The target is 7,8-dihydroneopterin aldolase from Commensalibacter.

Target sequence: MNFSLVWSGHYDIPLRRIFIRDLILMARIGVYDFEQENTQRIQLNISIGIPEEKGVGPDILSRTVSYADIVDDVKDTVLQTHFHLVETLAETLADRILKDKRIQVVRVMIEKLDIIPETAGVGVEIERWNR

Starting minibinder sequence: SEEVRRLLALFAKKVRGHFALFDQMAPGMSGEEQEEQLRSIFGWIDAMLPYLFRAIADILRRERRRRRRRR

Predicted complex (target, then binder):
Amino acid sequence: MNFSLVWSGHYDIPLRRIFIRDLILMARIGVYDFEQENTQRIQLNISIGIPEEKGVGPDILSRTVSYADIVDDVKDTVLQTHFHLVETLAETLADRILKDKRIQVVRVMIEKLDIIPETAGVGVEIERWNR
Amino acid sequence: SEEVRRLLALFAKKVRGHFALFDQMAPGMSGEEQEEQLRSIFGWIDAMLPYLFRAIADILRRERRRRRRRR
Repeated sequence: MNFSLVWSGHYDIPLRRIFIRDLILMARIGVYDFEQENTQRIQLNISIGIPEEKGVGPDILSRTVSYADIVDDVKDTVLQTHFHLVETLAETLADRILKDKRIQVVRVMIEKLDIIPETAGVGVEIERWNR
Repeated sequence: SEEVRRLLALFAKKVRGHFALFDQMAPGMSGEEQEEQLRSIFGWIDAMLPYLFRAIADILRRERRRRRRRR
């Protein structure tokens, strides 16, 4: 399930999940000639964990991580680089996202939606910790 | 057969997905970019047809074997 909230690693403090669900982009990705010549749809699901605070915090943007900024960075990465492997794209995105040191963990799932006719999608999911 | 219909419905959904996404992107593209993206969509369709045919043939072959064994 795309909405899994269970992180694979150990953590001592509660984490808040911020997520991007079912982002669909056109990408040139893969090793086959037709994948290099044509775009295909990929679907991304990204979750990040940041420390959860008790109570109601101040209503200001600076206290949280902007999911809009992450979406823009994902779009730029996919547009600017032609990856051969979805694994490499996922790893690249995780590394870029974790540069914000408030983020303790990121989970990136990437599916190719069109490559195998019998499936709704095939892909990878990775989880990376900032510690 | 039901399996073949399901496979064709899934492929049709993928085709519709491509054009829906194209429609969302088109306002930010030049005419030349739109033409290239459309070429790319039809290129993908053309590349997938042999694989779709193979998948259909495999389903039909399996169904014939099951019918011969059932009795």

All structures and binding changes here are computed predictions of each variant's interface, not measurements.

The first candidate, L7K, is predicted to impair binding severely. In the starting design, L7 on binder helix 1 rests against the target's loop residues P117 and E118. With lysine, the binder cannot be placed reliably, so a lost nonpolar fit is only a plausible explanation. The starting design remains the current lead.

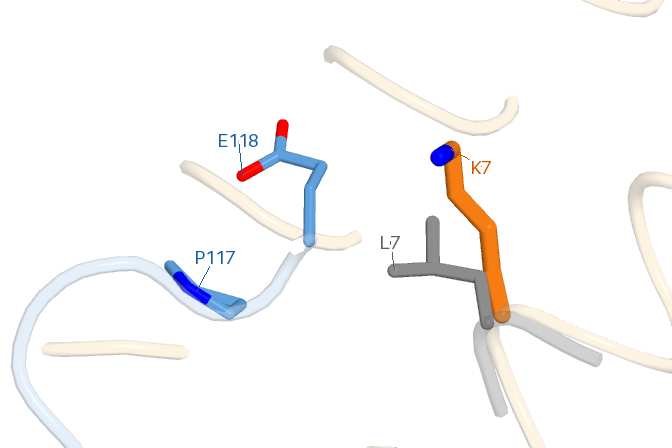
L7K beside target P117 and E118, with the old side chain in gray, the new one in orange and target residues in blue. These views use one predicted model apiece and draw its polar contacts as dashes; a bond that most other predictions lack is treated as absent in the text.

G17Y, also on helix 1, gives a poorer predicted binder. The glycine only grazes target R41, and the tyrosine variant has no dependable modelled position. There may be too little room for an aromatic ring, and glycine stays.

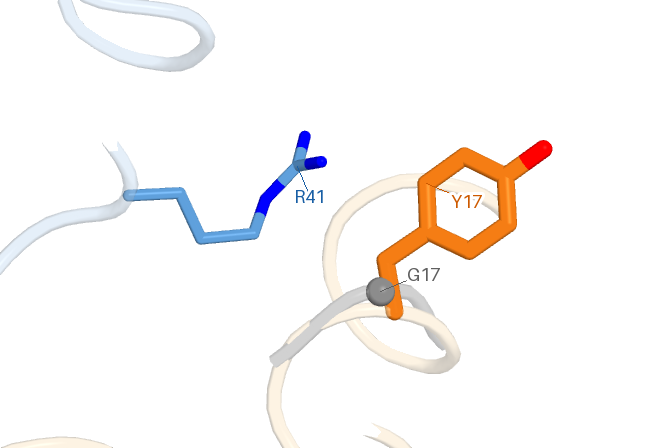
G17Y near target R41.

On helix 2, G43N is predicted to be harmless but no better. Where glycine hardly reaches target N38, asparagine hydrogen-bonds to it. Binder W44 gains contacts too, but binder L7 leaves target P117 and binder R39 loses its bond to the backbone of target E37. These changes may cancel, and the replacement is not kept.

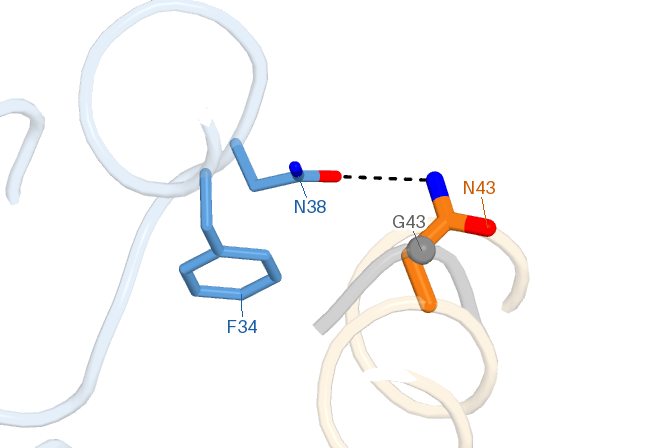
G43N with target F34 and N38.

The calculation disfavors L7A. Leucine covers target P117 and E118, whereas alanine makes no lasting contact with the target. Being nonpolar seems insufficient here without the length to reach the loop, and leucine is retained.

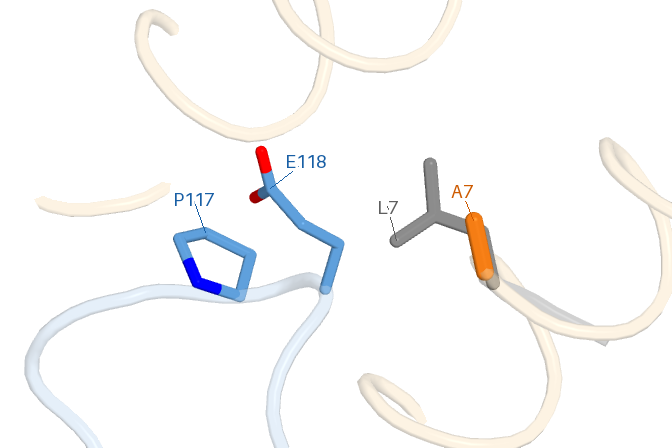
L7A beside target P117 and E118.

Together, H18R and Q37E leave predicted binding about the same. Like histidine, arginine lies against target R41 and D114, but it forms a salt bridge with D114 and adds hydrogen bonding to target T39. On helix 2, binder E37 keeps the bond that glutamine makes to T39. The added polar contacts bring no net benefit in this pair, and neither replacement is adopted.

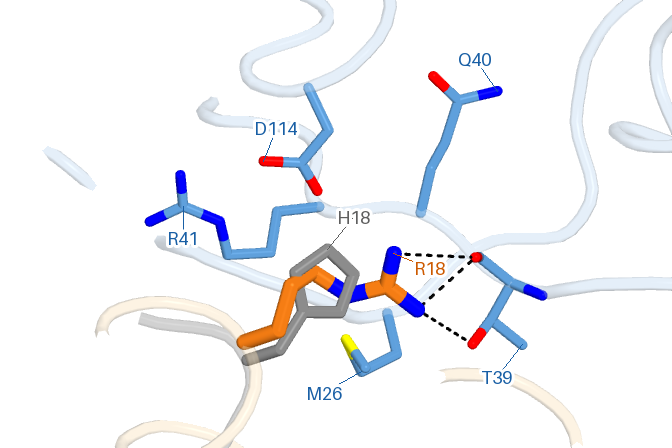
H18R among target T39, R41 and D114.

M48E is predicted to be very harmful. M48 on binder helix 2 sits against target F34, and the glutamate variant yields no trustworthy complex. A carboxylate is probably costly to strip of water beside an aromatic ring. The current lead is unchanged.

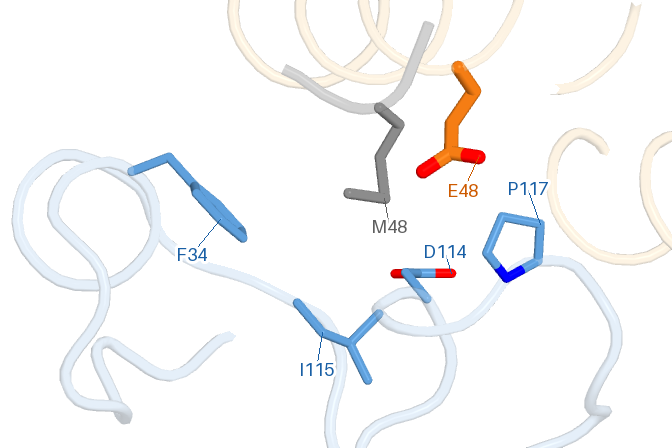
M48E with target F34, I115 and P117.

M48N is predicted to impair binding as well, though less severely. Again the binder's placement is uncertain. Since asparagine is uncharged, the likely common problem is that a polar group substitutes poorly for methionine against target F34.

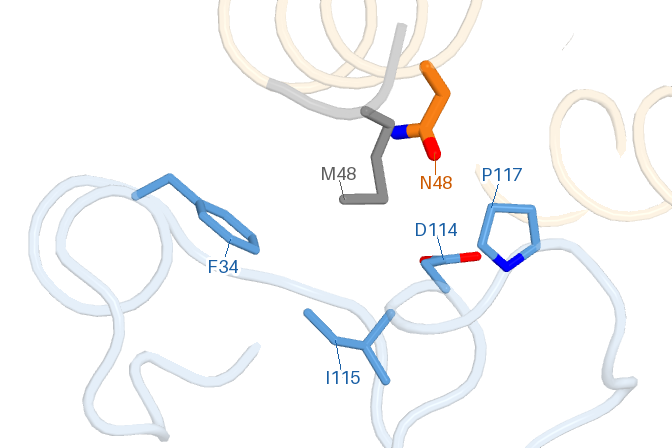
M48N with target F34, I115 and P117.

The candidate carrying K14I is a poorer predicted binder. From helix 1, lysine hydrogen-bonds to the backbone of target L113 and T119. Isoleucine cannot do this and instead leans on target D114 and P117, while binder L7 and L10 lose contacts with the same loop. Lysine may help hold the helix along that loop, and it stays.

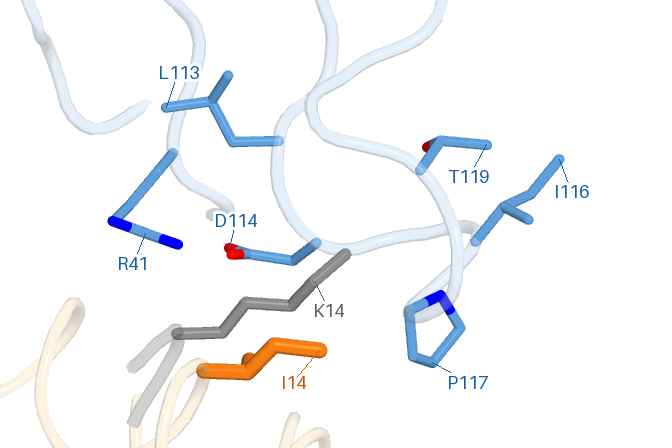
K14I near target L113, D114, P117 and T119.

Y51R is predicted to improve binding. On helix 2, tyrosine contacts target P117, while arginine lies against target F34. Arginine's long chain and flat cationic end can suit an aromatic ring, which may explain the gain. Binder K14 also meets target D114 while giving up its bond to L113. This candidate becomes the current lead.

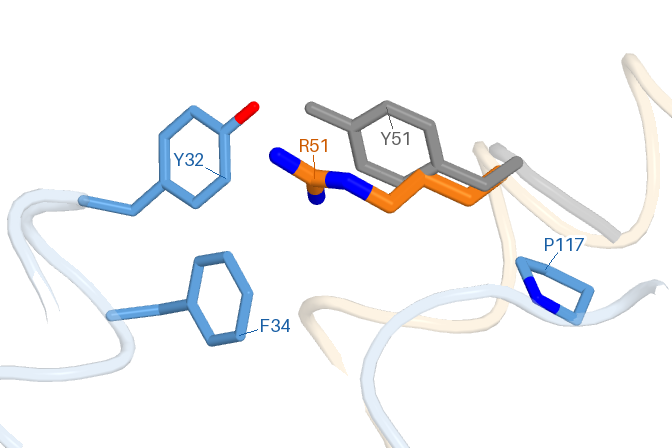
Y51R with target Y32, F34 and P117.

Added to that lead, H18N is favored by the calculation. Asparagine on helix 1 preserves histidine's contacts with target M26 and R41 and its hydrogen bond to D114, but no longer presses against D114. Binder K14 regains the backbone of target L113 and touches P117, and binder L10 meets target E118. The smaller side chain may let the helix settle better along the loop. The current lead now carries H18N and Y51R.

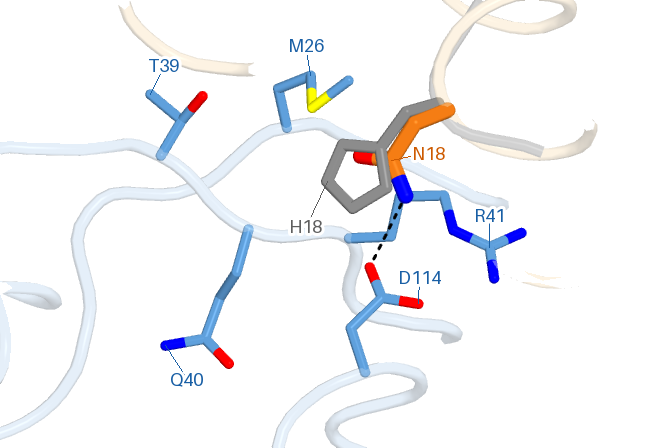
H18N among target M26, R41 and D114.

L7H gives a much poorer predicted binder. Histidine loses leucine's contact with target P117 and only brushes E118, and farther away binder N18 and I41 separate from target M26. Taken with the lysine and alanine results, this suggests that the position needs a sizeable aliphatic side chain.

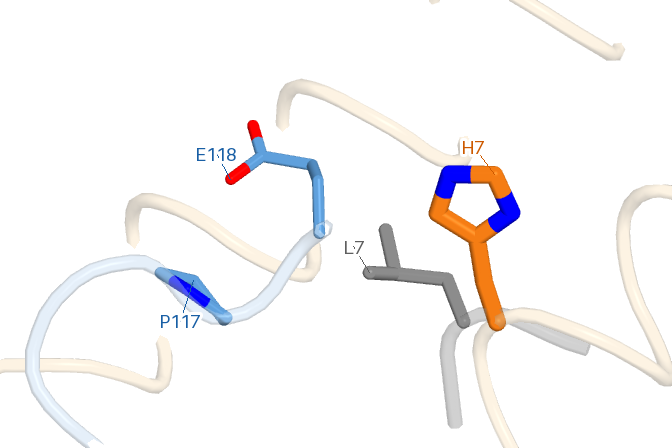
L7H beside target P117 and E118.

I56A makes little difference to predicted binding. Neither residue at this helix 2 position engages the target consistently, which fits the outcome, although binder N18 loses touch with target M26 and binder M48 with target I115. The current lead keeps isoleucine.

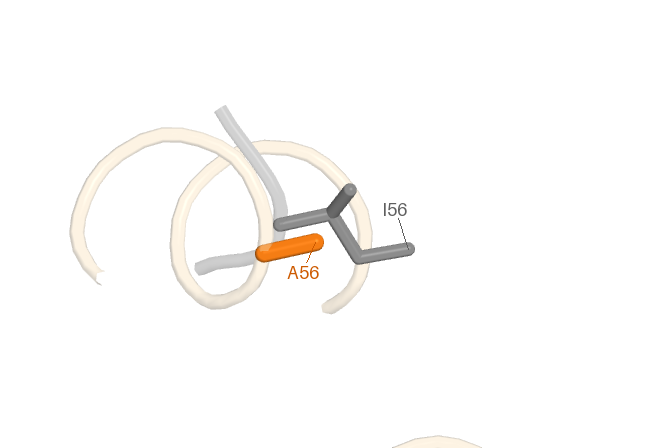
I56A, with no target residue near enough to draw.

The calculation strongly disfavors K14L. Leucine retains the contacts with target D114 and P117 but cannot reproduce lysine's hydrogen bonds to the backbone of L113 and T119. As with isoleucine, binder L7 and L10 lose some of their hold on the loop. Nonpolar contact apparently cannot stand in for those bonds.

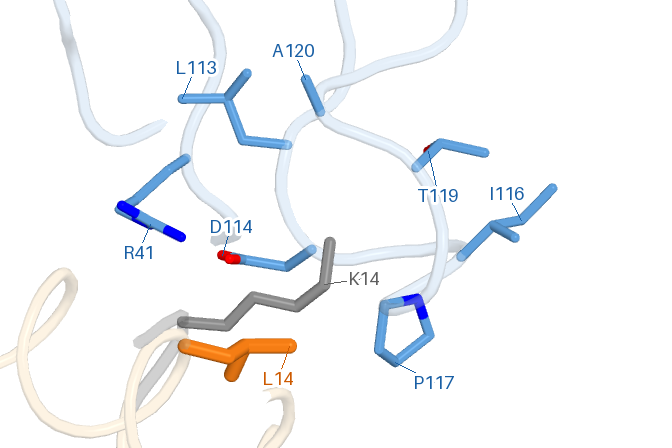
K14L near target L113, D114, P117 and T119.

G43T is predicted to be harmful. Threonine sits against target F34 and N38, where glycine merely skims N38, yet binder L7, K14 and N18 each lose contact on the other helix. Since asparagine is tolerated in the starting design, the trouble may be threonine's branching near the backbone rather than size alone. Glycine remains.

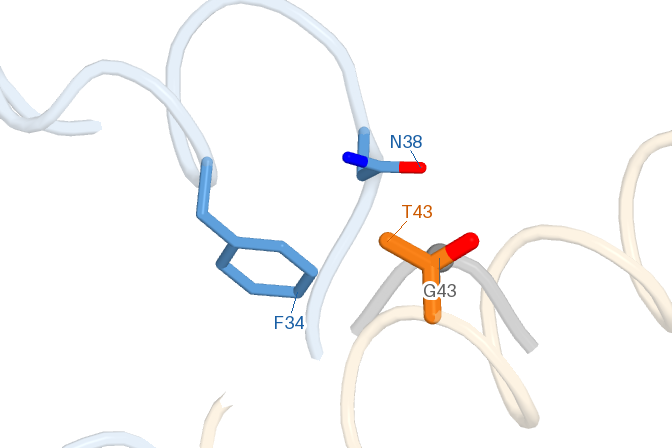
G43T with target F34 and N38.

N18Q is predicted to be neutral. Glutamine keeps the contacts with target M26 and R41 and the hydrogen bond to D114, and also rests against D114. That the longer amide does about as well cautions against explaining asparagine's advantage over histidine by size alone. N18 stays.

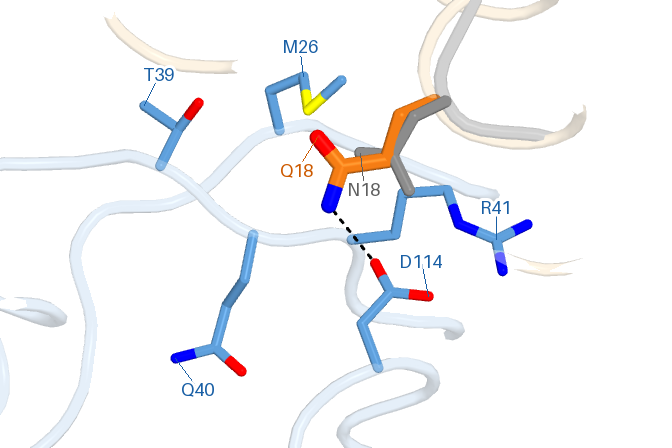
N18Q among target M26, R41 and D114.

With K14M, predicted binding is greatly impaired. Methionine resembles lysine in shape but lacks the amino group that bonds to the backbone of target L113 and T119. No reliable arrangement emerges for this variant, though the outcome agrees with the other nonpolar replacements in suggesting that the amino group matters.

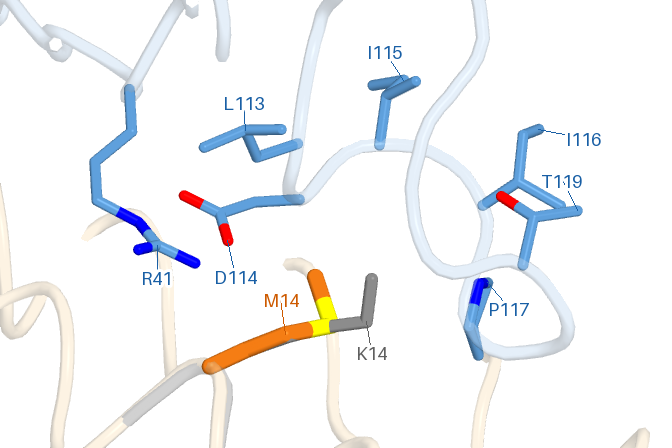
K14M, laid onto the earlier design's pose, near target L113, D114, P117 and T119.

Combining Q37E with R39K produces a poorer predicted binder. Binder E37 still hydrogen-bonds to target T39. Binder R39, despite lying near the like-charged target R28, bonds to target N38 and the backbone of target E37, whereas lysine scarcely reaches N38. The salt bridge from binder E36 to target R28 also disappears. These losses could explain the decline, but neither replacement is tested alone, and the pair is set aside.

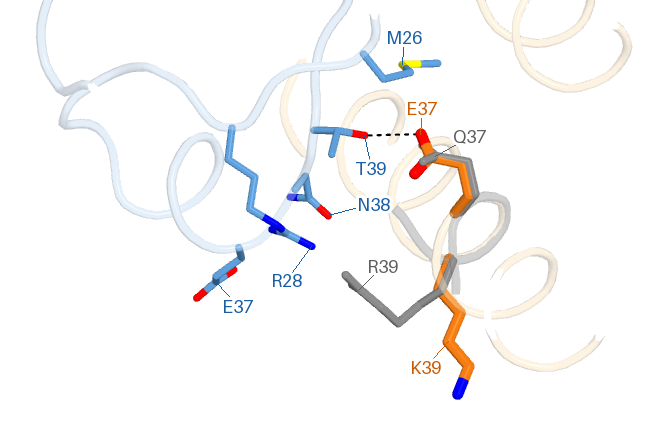
R39K and Q37E with target R28, E37, N38 and T39.

M48D is strongly disfavored by the calculation. In the current lead, methionine nestles against target F34 and I115, and with aspartate the complex cannot be modelled with confidence. As with glutamate, a negative charge seems especially ill suited to this hydrophobic patch.

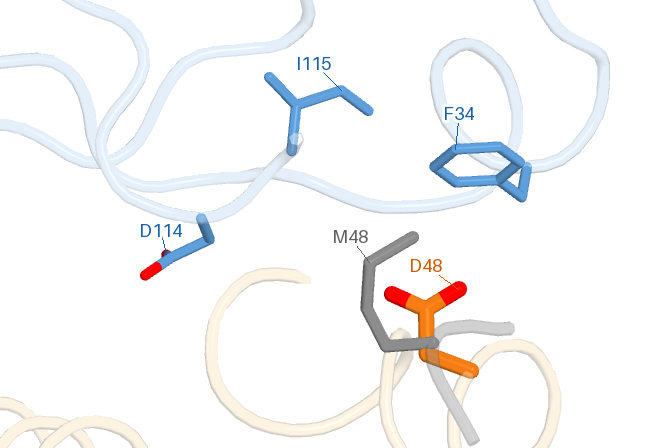
M48D, laid onto the earlier design's pose, near target F34, D114 and I115.

The pair F11H and Q37E is predicted to be helpful. Position 11 on helix 1 has no persistent target contact before or after, and binder position 37 keeps its hydrogen bond to target T39. Binder K14 trades its backbone bond with target L113 for one with I116 and leaves P117, while binder L10 leaves target E118. These contacts do not clearly explain the gain, and neither replacement can be credited alone. Both are carried forward.

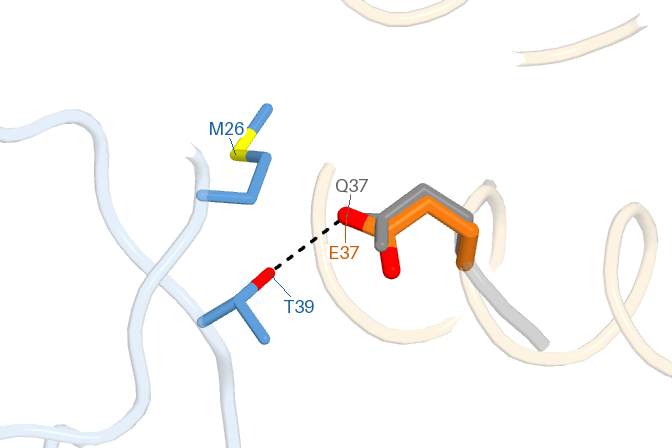
Q37E beside target M26 and T39.

This candidate is the best overall. It carries F11H, H18N, Q37E and Y51R, has a confidently modelled interface, and is a far better predicted binder than the starting design.

Final sequence: SEEVRRLLALHAKKVRGNFALFDQMAPGMSGEEQEEELRSIFGWIDAMLPRLFRAIADILRRERRRRRRRR

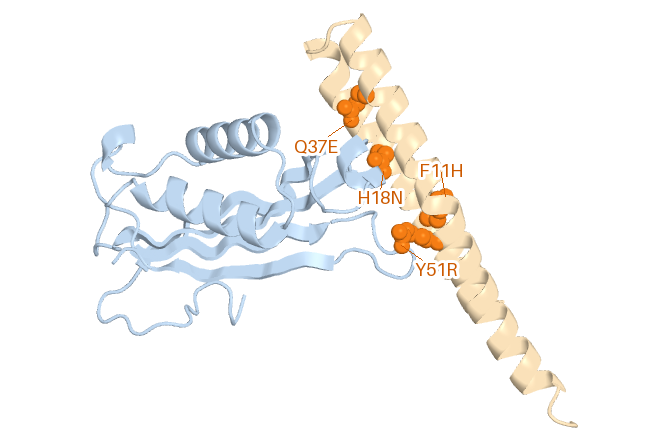
The whole final complex, with the target in pale blue, the binder in pale orange and side chains that differ from the start as orange spheres.

Against this target, the predictions favor a binder whose first helix follows the loop from L113 to T119. That calls for leucine at binder position 7 against target P117 and E118, lysine at 14 to bond to the loop's backbone, and an amide, asparagine or glutamine, at 18 to bond to target D114. Binder L21 and M25, never varied, add nonpolar contact around target M26.

On the second helix, the predictions favor nonpolar methionine at 48 against target F34 and I115, and arginine over tyrosine at 51 beside F34. Binder W44 spreads across the site, while binder E36, E37, R39 and S40 make polar contacts with target R28 and the stretch from E37 to T39, though their separate contributions are untested. Binder H11 and E37 are supported only as a pair.

The replacements to avoid, by these predictions, are small or polar residues at binder position 7, nonpolar ones at 14, a bulky ring at 17, threonine at 43, and polar or especially acidic residues at 48.